# Matching Charge and Grease on a Mixed Protein Surface

The target is an unannotated protein from a freshwater metagenome, and the sequence shown may be only one domain of it. The binder is a nanobody, a single antibody domain that reaches its target mainly through three loops, CDR1, CDR2 and CDR3.

The site poses a mixed chemical problem. Arginines such as Arg41, Arg47 and Arg73 bring positive charge, while Val11, Phe15, Met42, Ile46 and Ile59 offer greasy surface. Polar residues and exposed backbone lie between them. A binder has to satisfy all of these at once.

Everything described here, poses and outcomes alike, comes from computer prediction judged at the modelled interface, not from measurement. Residues are numbered sequentially along each chain.

Target sequence: MAPVQVRGIPVAEAFEPYLLDLVKKFKKAGIRADIDTSDDRMQKKIRNAQLEKIPYMMIVGEDDQKAGTVSFRYRNGDQKNGINVDQAIEEILLAIKNRTQI

Starting binder sequence: DVQLVESGGGLVQAGGSLRVSCAASGRADSSFSLGWFRQAPGKEREFVAAIAAGTGSTYYADSVKGRFTISRDSAKNTVYLQMNSLKPEDTAVYYCAASLIFGRGLWYELEDDFYWGQGTQVTVSS

Computed backbone of the complex, before any changes:
């Protein structure tokens, strides 16, 4: 089974529909993506994703929903906010291709 | 079981400098982003600065950019806020915050899930 590459982490219920739409878009682009809709606190969801060694945690807030953008936390703890969705897909696909060739 | 202890607050004259510290302990490790919020009397708590885990990318509120510097000693699991060119409007209780996620546009939505310190008072006199 191929591991999940992008995990959506809902930070509030209000943003779940937008986040689900993004997960579908990432899947259509060929990225293995899912969403953590458990009742856990956000901090536990992220800790679980870290334990699973998921490289990209996808997050959206109010500004992202309004602007049609997305934010990420990487496994190394760095964050990039307000990224254009199509640009994010292209960058992640390139990163996956480079890891597969190595 | 994440504990945050702020120190270094006090009274300083306008134009002066002050450094506040936050020591993280318990289950807080190098995966946590650390940051500072502040709350002035009669105002809502506002974001000041954050430093991301990993690469150490820094983020600042526009009101403090160029005057405040956040830094981190990962060996001590401690974050510092160097505050220069202080103004009376910087007077507030400064709170340390820890989270596995810090994101622009997310500060206030995530507030209930952050770990918080007890705060340290900074007072800037004219």
């Amino acid at each position: 089974m191929a591991p999940v590459q992008v995990r959506g982490i809902p930070v509030a219920e209000a943003f779940e529909p937008y986040l689900l739409d993004l997960v579908k878009k990432f899947k259509k682009a060929g990225i293995r993506a899912d969403i953590d809709t458990s009742d856990d606190r956000m901090q536990k969801k992220i800790r679980n994703a870290q334990l699973e060694k998921i490289p990209y945690m996808m997050i959206v807030g109010e500004d992202d929903q309004k602007a049609g953008t997305v934010s990420f936390r990487y496994r190394n703890g760095d964050q990039k906010n307000g990224i254009n969705v199509d640009q994010a897909i292209e960058e992640i696909l390139l990163a996956i291709k480079n890891r597969t060739q190595i | 079981d994440v504990q945050l202890v702020e120190s270094g607050g006090g009274l300083v004259q306008a134009g002066g400098s002050l450094r506040v510290s936050c020591a993280a302990s318990g289950r807080a490790d190098s995966s946590f982003s650390l940051g500072w919020f502040r709350q002035a009397p009669g105002k809502e708590r506002e974001f000041v600065a954050a430093i991301a885990a990993g690469t150490g990318s820094t983020y600042y509120a526009d009101s403090v950019k160029g005057r405040f510097t956040i830094s981190r000693d990962s060996a001590k699991n401690t974050v510092y806020l160097q505050m220069n060119s202080l103004k009376p409007e910087d007077t507030a209780v400064y709170y340390c915050a820890a989270s596995l996620i810090f994101g622009r546009g997310l500060w206030y939505e995530l507030e209930d899930d952050f770990y918080w310190g007890q705060g340290t008072q900074v007072t800037v006199s004219s």

The starting binder has no reliably predicted placement on the target, so its contacts cannot be described. Each trial below is compared with the working design, the best binder so far.

## Trial 1: S31D, S33D, G54N, G103M

The S31D, S33D, G54N, G103M variant is predicted to bind the target more avidly than the working design, so all four changes are carried forward.

With no dependable starting pose, only the new contacts can be read. In CDR1, Asp31 forms a salt bridge with the target's Arg47, and Asp33 forms one with Arg73. In CDR2, Asn54 lightly touches Arg75, Asn76 and Gly77. In CDR3, Met103 lies against Ser71, Phe72, Arg73 and Gln79. Negative charge facing arginine probably helps, but the four changes cannot be separated.

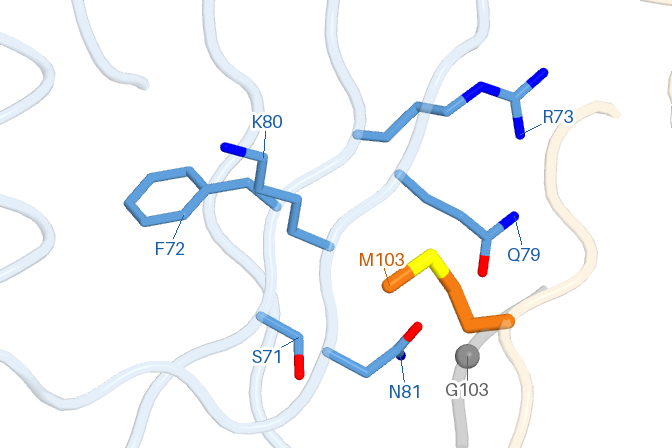
Close-up of G103M, with the old side chain gray, the new one orange and target residues including Ser71, Phe72, Arg73 and Gln79 blue. In every panel, a dashed line is a polar contact in that particular model; the text goes by what most predictions agree on, which may be fewer bonds.

## Trial 2: E109Y, L110Y

For E109Y and L110Y, predicted binding to the target is higher, and both changes join the working design.

Both positions are in CDR3. Glu109 already packs against the target's Phe15 and Gly61 and hydrogen-bonds to the backbone of Glu62. Tyr109 keeps all of that and adds Val11. Tyr110 rests on Val11 and Met42, just as Leu110 did. A likely reason for the gain is that an aromatic ring suits the greasy surface near Val11 and Phe15 better than a charged side chain does.

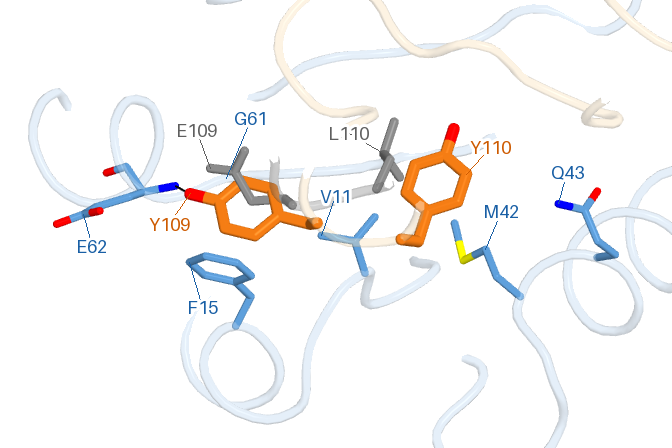
Close-up of E109Y and L110Y near target residues Val11, Phe15, Met42, Gly61 and Glu62.

## Trial 3: T55G, I101V, R104P

Outcome for T55G, I101V, R104P: the binder is predicted to be tighter than the working design, and the three changes are kept.

In CDR2, Thr55 packs against the target's Gly77, while Gly55 has no lasting contact. In CDR3, Val101 still covers Ile46 and Arg73 but gives up Met57. Arg104 makes backbone hydrogen bonds to Gln79 and Asn81, which Pro104 only grazes. Most of these direct contacts shrink, so they do not explain the improvement, and no single change can be credited.

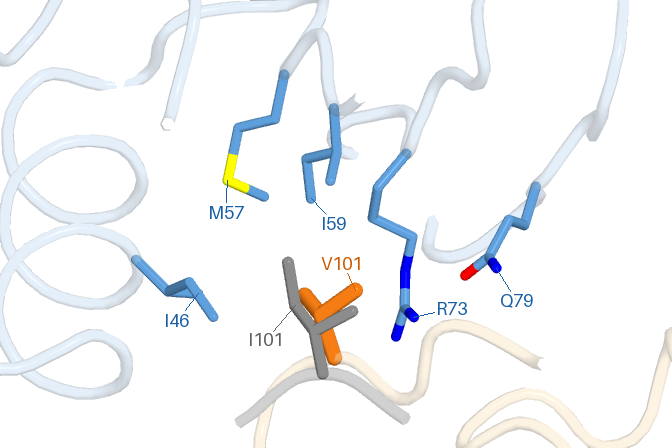
Close-up of I101V near target residues Ile46, Met57, Ile59, Arg73 and Gln79.

## Trial 4: Y59F, F102Y, D112Y, D113S

The Y59F, F102Y, D112Y, D113S variant is predicted to bind the target far less avidly than the working design, which stays unchanged.

Tyr59, in CDR2, only grazes Gln79 and Asn81. The CDR3 residues do more: Phe102 makes a backbone hydrogen bond to Gln79, and Asp112 makes one to Arg41. Asp113 forms a salt bridge with Arg41, packs on Arg41 and Gln43, and hydrogen-bonds to the backbone of Met42 and Gln43. The variant has no trustworthy pose, so its own contacts are unknown. Losing Asp113's negative charge opposite Arg41 is a plausible part of the cost.

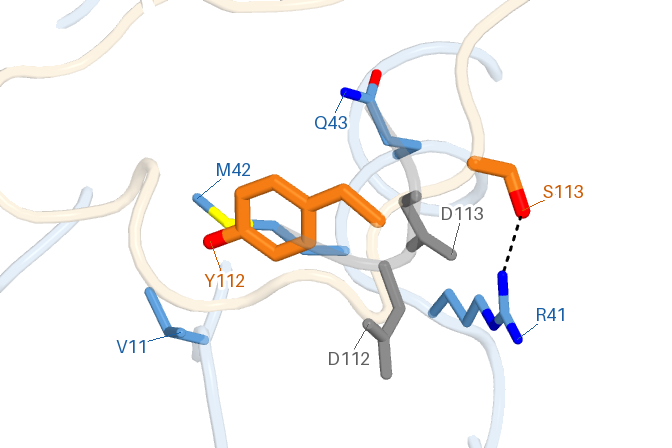
Close-up of D113S and D112Y near target residues Val11, Arg41, Met42 and Gln43.

## Trial 5: D31K, Y110L

For D31K and Y110L, predicted binding to the target is far lower, and neither change is kept.

Asp31 in CDR1 holds a salt bridge with the target's Arg47. Lys31 cannot, and its only listed contact is a backbone hydrogen bond to Arg73. In CDR3, Leu110 covers the same Val11 and Met42 as Tyr110. Nearby, Tyr109 loses its packing on Val11. The likeliest problem is a positive side chain in an arginine-rich area, though Y110L may also contribute.

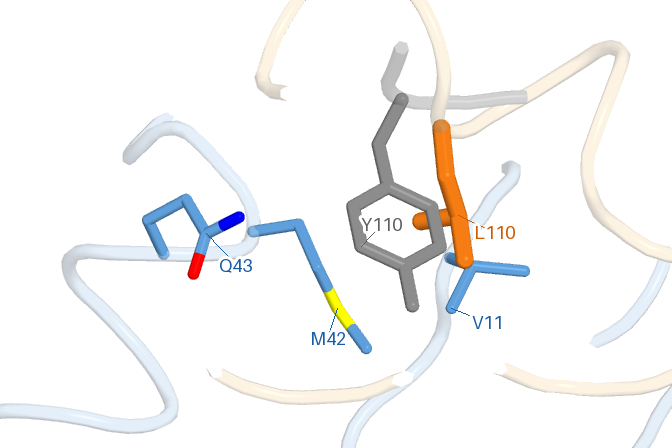
Close-up of Y110L near target residues Val11, Met42 and Gln43.

## Trial 6: D31N, Y59I, L106T

Outcome for D31N, Y59I, L106T: the binder is predicted to be looser than the working design, which carries on as before.

Asn31 is neutral. It loses the salt bridge with the target's Arg47 and only brushes Arg73. Ile59, in CDR2, keeps a slight touch on Asn81 but not on Gln79. In CDR3, Leu106 packs on Gly61, whereas Thr106 packs on Glu62. Asp113, itself unchanged, loses its hydrogen bonds to the backbone of Met42 and Gln43. The missing charge at position 31 probably hurts, but the shares of the three changes are unknown.

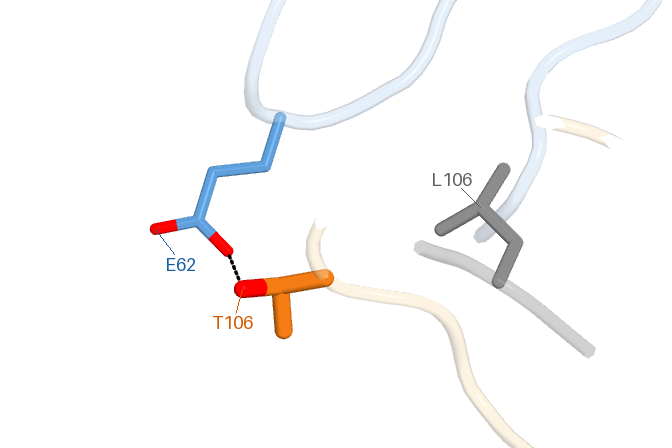
Close-up of L106T near target residue Glu62, with the old binder laid onto the new pose.

## Trial 7: D33R, S99T, P104D, Y110Q

The D33R, S99T, P104D, Y110Q variant is predicted to bind the target far less avidly than the working design, so none of it is adopted.

In the working design, Asp33 in CDR1 forms a salt bridge with the target's Arg73. In CDR3, Ser99 hydrogen-bonds to Gln43, Pro104 grazes Gln79 and Asn81, and Tyr110 covers Val11 and Met42. The variant's placement is too uncertain to show what replaces these contacts. D33R puts positive charge where the working design has negative charge facing an arginine, which likely contributes.

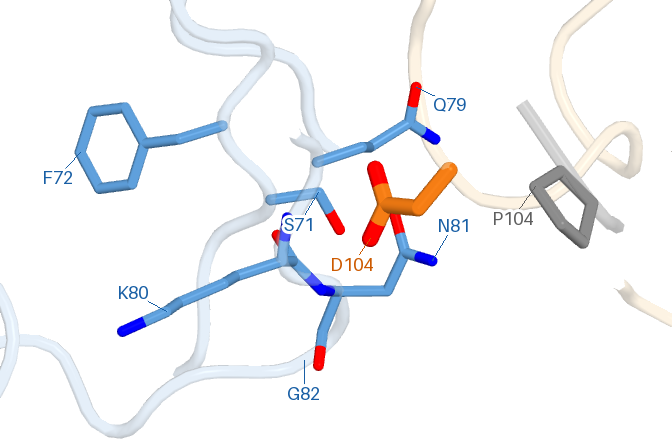
Close-up of P104D near target residues including Ser71, Phe72, Gln79 and Asn81, with the variant laid onto the earlier design's pose.

## Trial 8: R27K, D31E, Y109S, D112L

For R27K, D31E, Y109S and D112L, predicted binding to the target is far lower, and the working design stands.

In CDR1, Arg27 sits near the like-charged Arg47 of the target, while Lys27 has no lasting contact. Glu31 preserves the salt bridge with Arg47, so a lost charge pair there cannot be the explanation. In CDR3, Ser109 still meets Val11 but no longer Phe15, and Leu112 lacks the backbone hydrogen bond that Asp112 makes to Arg41. The small, polar serine is probably a poor substitute for tyrosine on this greasy patch.

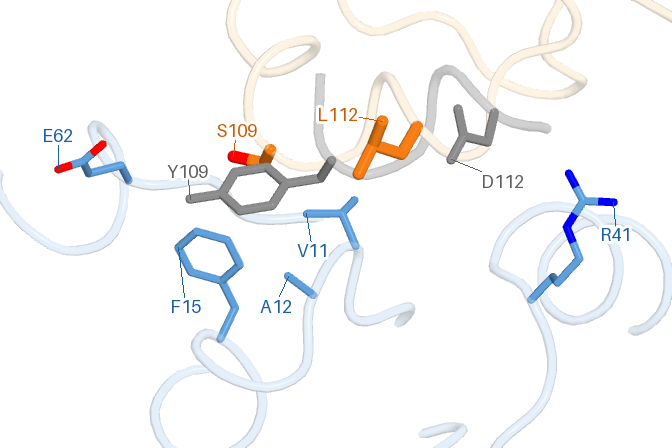
Close-up of Y109S and D112L near target residues Val11, Ala12, Phe15, Arg41 and Glu62.

## Trial 9: S99D, L100Y, D112L, D113T

Outcome for S99D, L100Y, D112L, D113T: the binder is predicted to be far looser than the working design, and nothing is carried forward.

All four positions are in CDR3. Ser99 hydrogen-bonds to the target's Gln43. Leu100 packs on Gln43, Ile46 and Arg47 and adds a backbone hydrogen bond to Gln43. Asp112 and Asp113 both engage Arg41, the latter through a salt bridge. No dependable pose exists for the variant. Neutral Thr113 cannot restore that charge pair, a likely but not isolated cause.

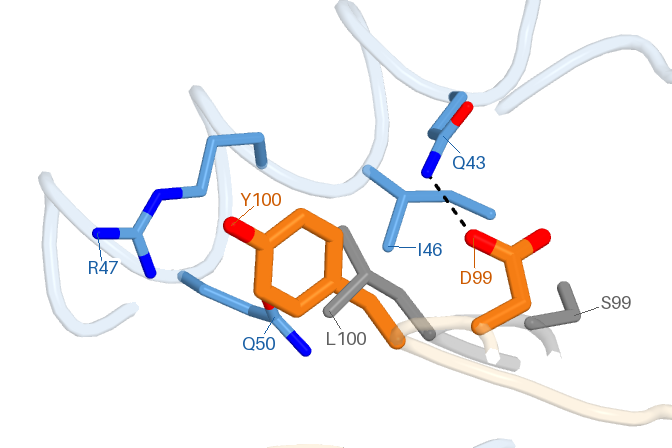
Close-up of L100Y and S99D near target residues Gln43, Ile46, Arg47 and Gln50.

## Trial 10: D31G, Y109P

The D31G, Y109P variant is predicted to bind the target far less avidly than the working design, so both changes are dropped.

Gly31 has no side chain to pair with the target's Arg47, and it makes no lasting contact. In CDR3, Tyr109 packs on Val11 and Phe15, while Pro109 packs on Ala12 instead. Asp113 also loses its packing on Gln43. The variant gives up both a charge pair and an aromatic contact, and either loss could plausibly matter.

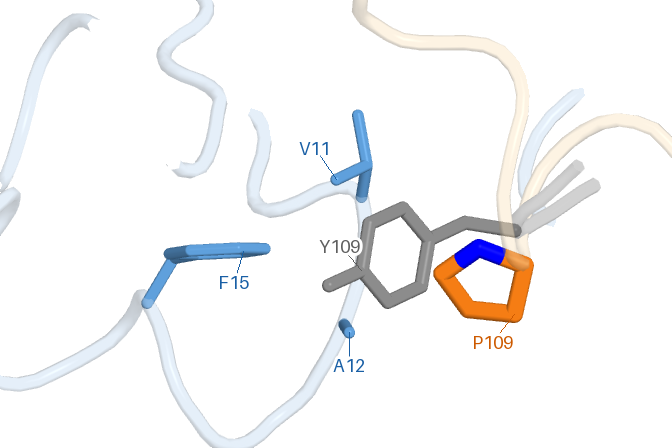
Close-up of Y109P near target residues Val11, Ala12 and Phe15.

## Trial 11: A53L, S57K

For A53L and S57K, predicted binding to the target is far lower, and the working design remains in place.

Both positions are in CDR2. Ala53 lightly touches the target's Arg73, but the larger Leu53 has no lasting contact. Ser57 has none either, while Lys57 packs on Asp78 and forms a salt bridge with it. Elsewhere, Asn54 loses its hydrogen bond to the backbone of Asn76, Leu100 loses Ile46, and Phe102 loses its backbone hydrogen bond to Gln79. One new charge pair apparently does not repay those losses.

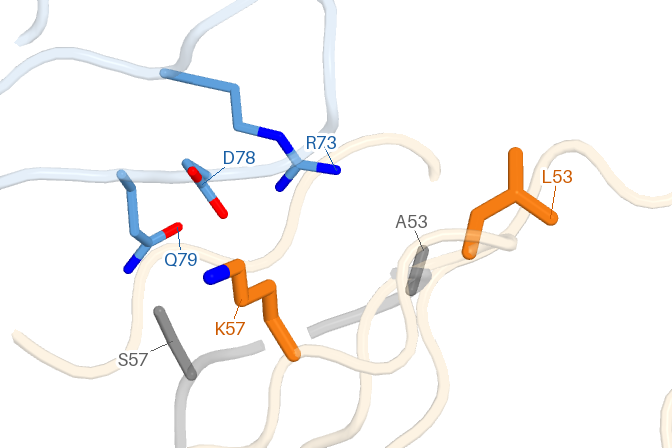
Close-up of S57K and A53L near target residues Arg73, Asp78 and Gln79.

## Trial 12: N54S, Y59S, S99W, F114Y

Outcome for N54S, Y59S, S99W, F114Y: the binder is predicted to be far looser than the working design, which is retained.

In CDR2, Asn54 hydrogen-bonds to the target's Asp78 and to the backbone of Asn76, and packs on Gly77. Ser54 only grazes these residues, and Ser59 loses Tyr59's light touches. In CDR3, Trp99 merely brushes Gln43, where Ser99 hydrogen-bonds, and Tyr114 loses a faint contact with Gln43. Serine's shorter side chain may reach too little at position 54, though four changes are mixed here.

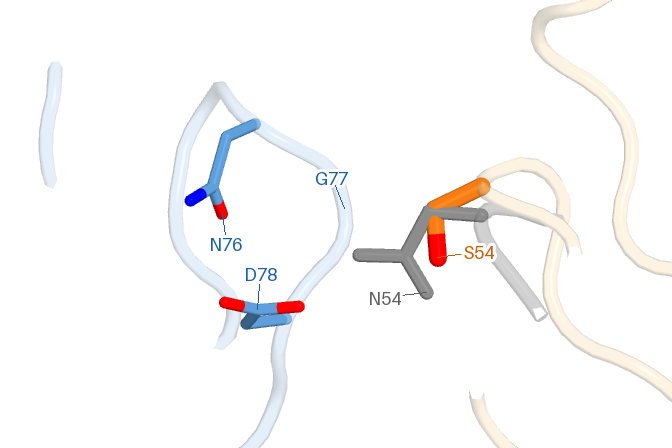
Close-up of N54S near target residues Asn76, Gly77 and Asp78.

## Trial 13: N54S, V101M, M103Y, Y109G

The N54S, V101M, M103Y, Y109G variant is predicted to bind the target far less avidly than the working design, and no change is kept.

Ser54 retains the hydrogen bond to the target's Asp78 but not the one to the backbone of Asn76. In CDR3, Met101 holds Ile46 and trades Arg73 for Ile59. Tyr103 leaves Ile59 and gains hydrogen bonds to Asp64 and Ser71. Gly109 has no lasting contact, whereas Tyr109 packs on Val11 and Phe15. Losing that aromatic side chain probably outweighs the new polar contacts.

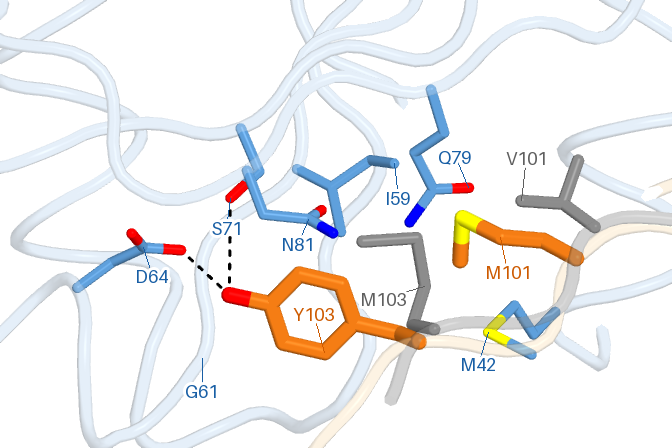
Close-up of M103Y and V101M near target residues including Ile59, Gly61, Asp64, Ser71 and Gln79.

## Trial 14: D33R, S99N

For D33R and S99N, predicted binding to the target is far lower, and the working design is unchanged.

Asp33 pairs with the target's Arg73, and Ser99 hydrogen-bonds to Gln43. The variant has no reliable pose, so the fate of both contacts is unknown. Arginine at position 33 would bring like charge towards Arg73, which is a probable cause. S99N could also share the blame.

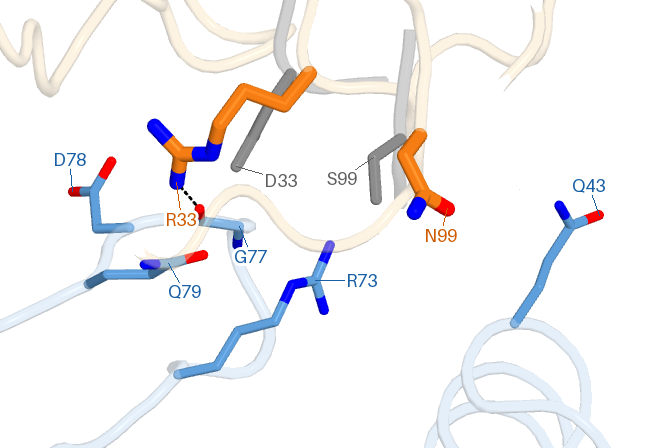
Close-up of D33R and S99N near target residues Gln43, Arg73, Gly77, Asp78 and Gln79.

## Trial 15: A52S

Outcome for A52S: the binder is predicted to be tighter than the working design, and Ser52 is carried forward.

This change stands alone, so the predicted gain belongs to it. Ala52, in CDR2, lightly touches the target's Gly77, yet Ser52 has no lasting contact with the target at all. The contacts therefore do not explain the improvement.

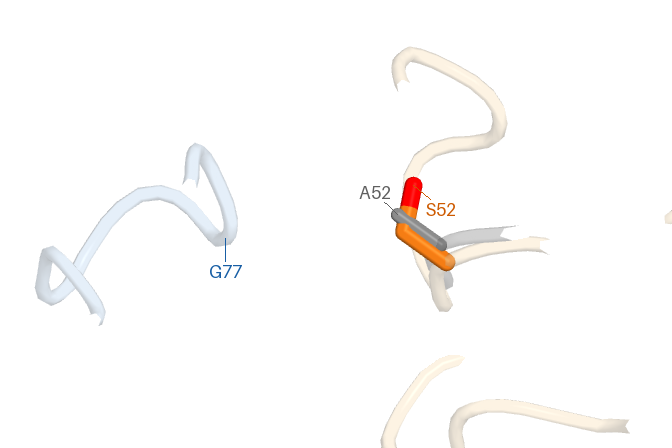
Close-up of A52S near target residue Gly77.

## Trial 16: D33Q, L106N, D113E

The D33Q, L106N, D113E variant is predicted to bind the target far less avidly than the working design, so it is set aside.

Gln33 swaps the salt bridge with the target's Arg73 for packing and a hydrogen bond with Gln79. Asn106 keeps Gly61 and gains Glu62, including a hydrogen bond to its backbone. Glu113 retains its negative charge and its hydrogen bonds to Met42 and Gln43, but not the salt bridge with Arg41. Two lost charge pairs are the likeliest reason, although the changes are not separated.

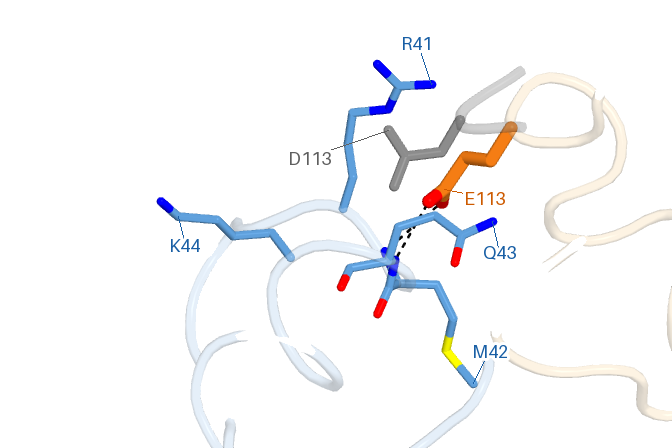
Close-up of D113E near target residues Arg41, Met42, Gln43 and Lys44.

## The best design

The best design is the one from trial 15, combining the changes kept in trials 1, 2, 3 and 15. It is predicted to bind far better than the starting binder, and its modelled interface is confident.

Final binder sequence: DVQLVESGGGLVQAGGSLRVSCAASGRADSDFDLGWFRQAPGKEREFVAAISANGGSTYYADSVKGRFTISRDSAKNTVYLQMNSLKPEDTAVYYCAASLVFMPGLWYYYEDDFYWGQGTQVTVSS

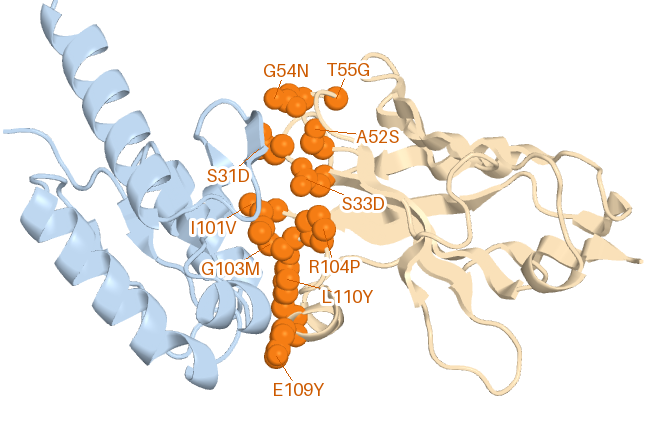
The whole final complex, with the target pale blue, the binder pale orange and the side chains that differ from the start shown as orange spheres.

## What this target wants from a binder

The predictions favor negative charge opposite the target's arginines. Asp31 faces Arg47, Asp33 faces Arg73 and Asp113 faces Arg41. Every replacement tried at these positions came in a losing variant, including glutamate at 31 and 113, so charge alone may not be enough. Because other changes were always present, aspartate's exact advantage is unproven.

CDR3 should also supply greasy and aromatic cover. Tyr109 meets Val11, Ala12 and Phe15, and serine, proline and glycine there all appeared in losing variants. Tyr110 covers Val11 and Met42. Leucine makes the same contacts, so the case for tyrosine there is weaker. Leu100, Val101, Met103 and Leu106 complete the surface around Ile46, Ile59 and Gly61.

Small polar side chains suit two places. Ser99 hydrogen-bonds to Gln43, and none of its four replacements appeared in a winning variant. Asn54 reaches Asp78 and the backbone of Asn76 more fully than serine does. Ser52 is the one change shown to help by itself, for reasons the contacts leave open.

The patterns to avoid are positive charge at positions 31 and 33, and loss of the aromatic ring at 109. A new contact is also no guarantee: Lys57 gained a salt bridge and Tyr103 gained hydrogen bonds, yet both belonged to variants predicted to be far worse.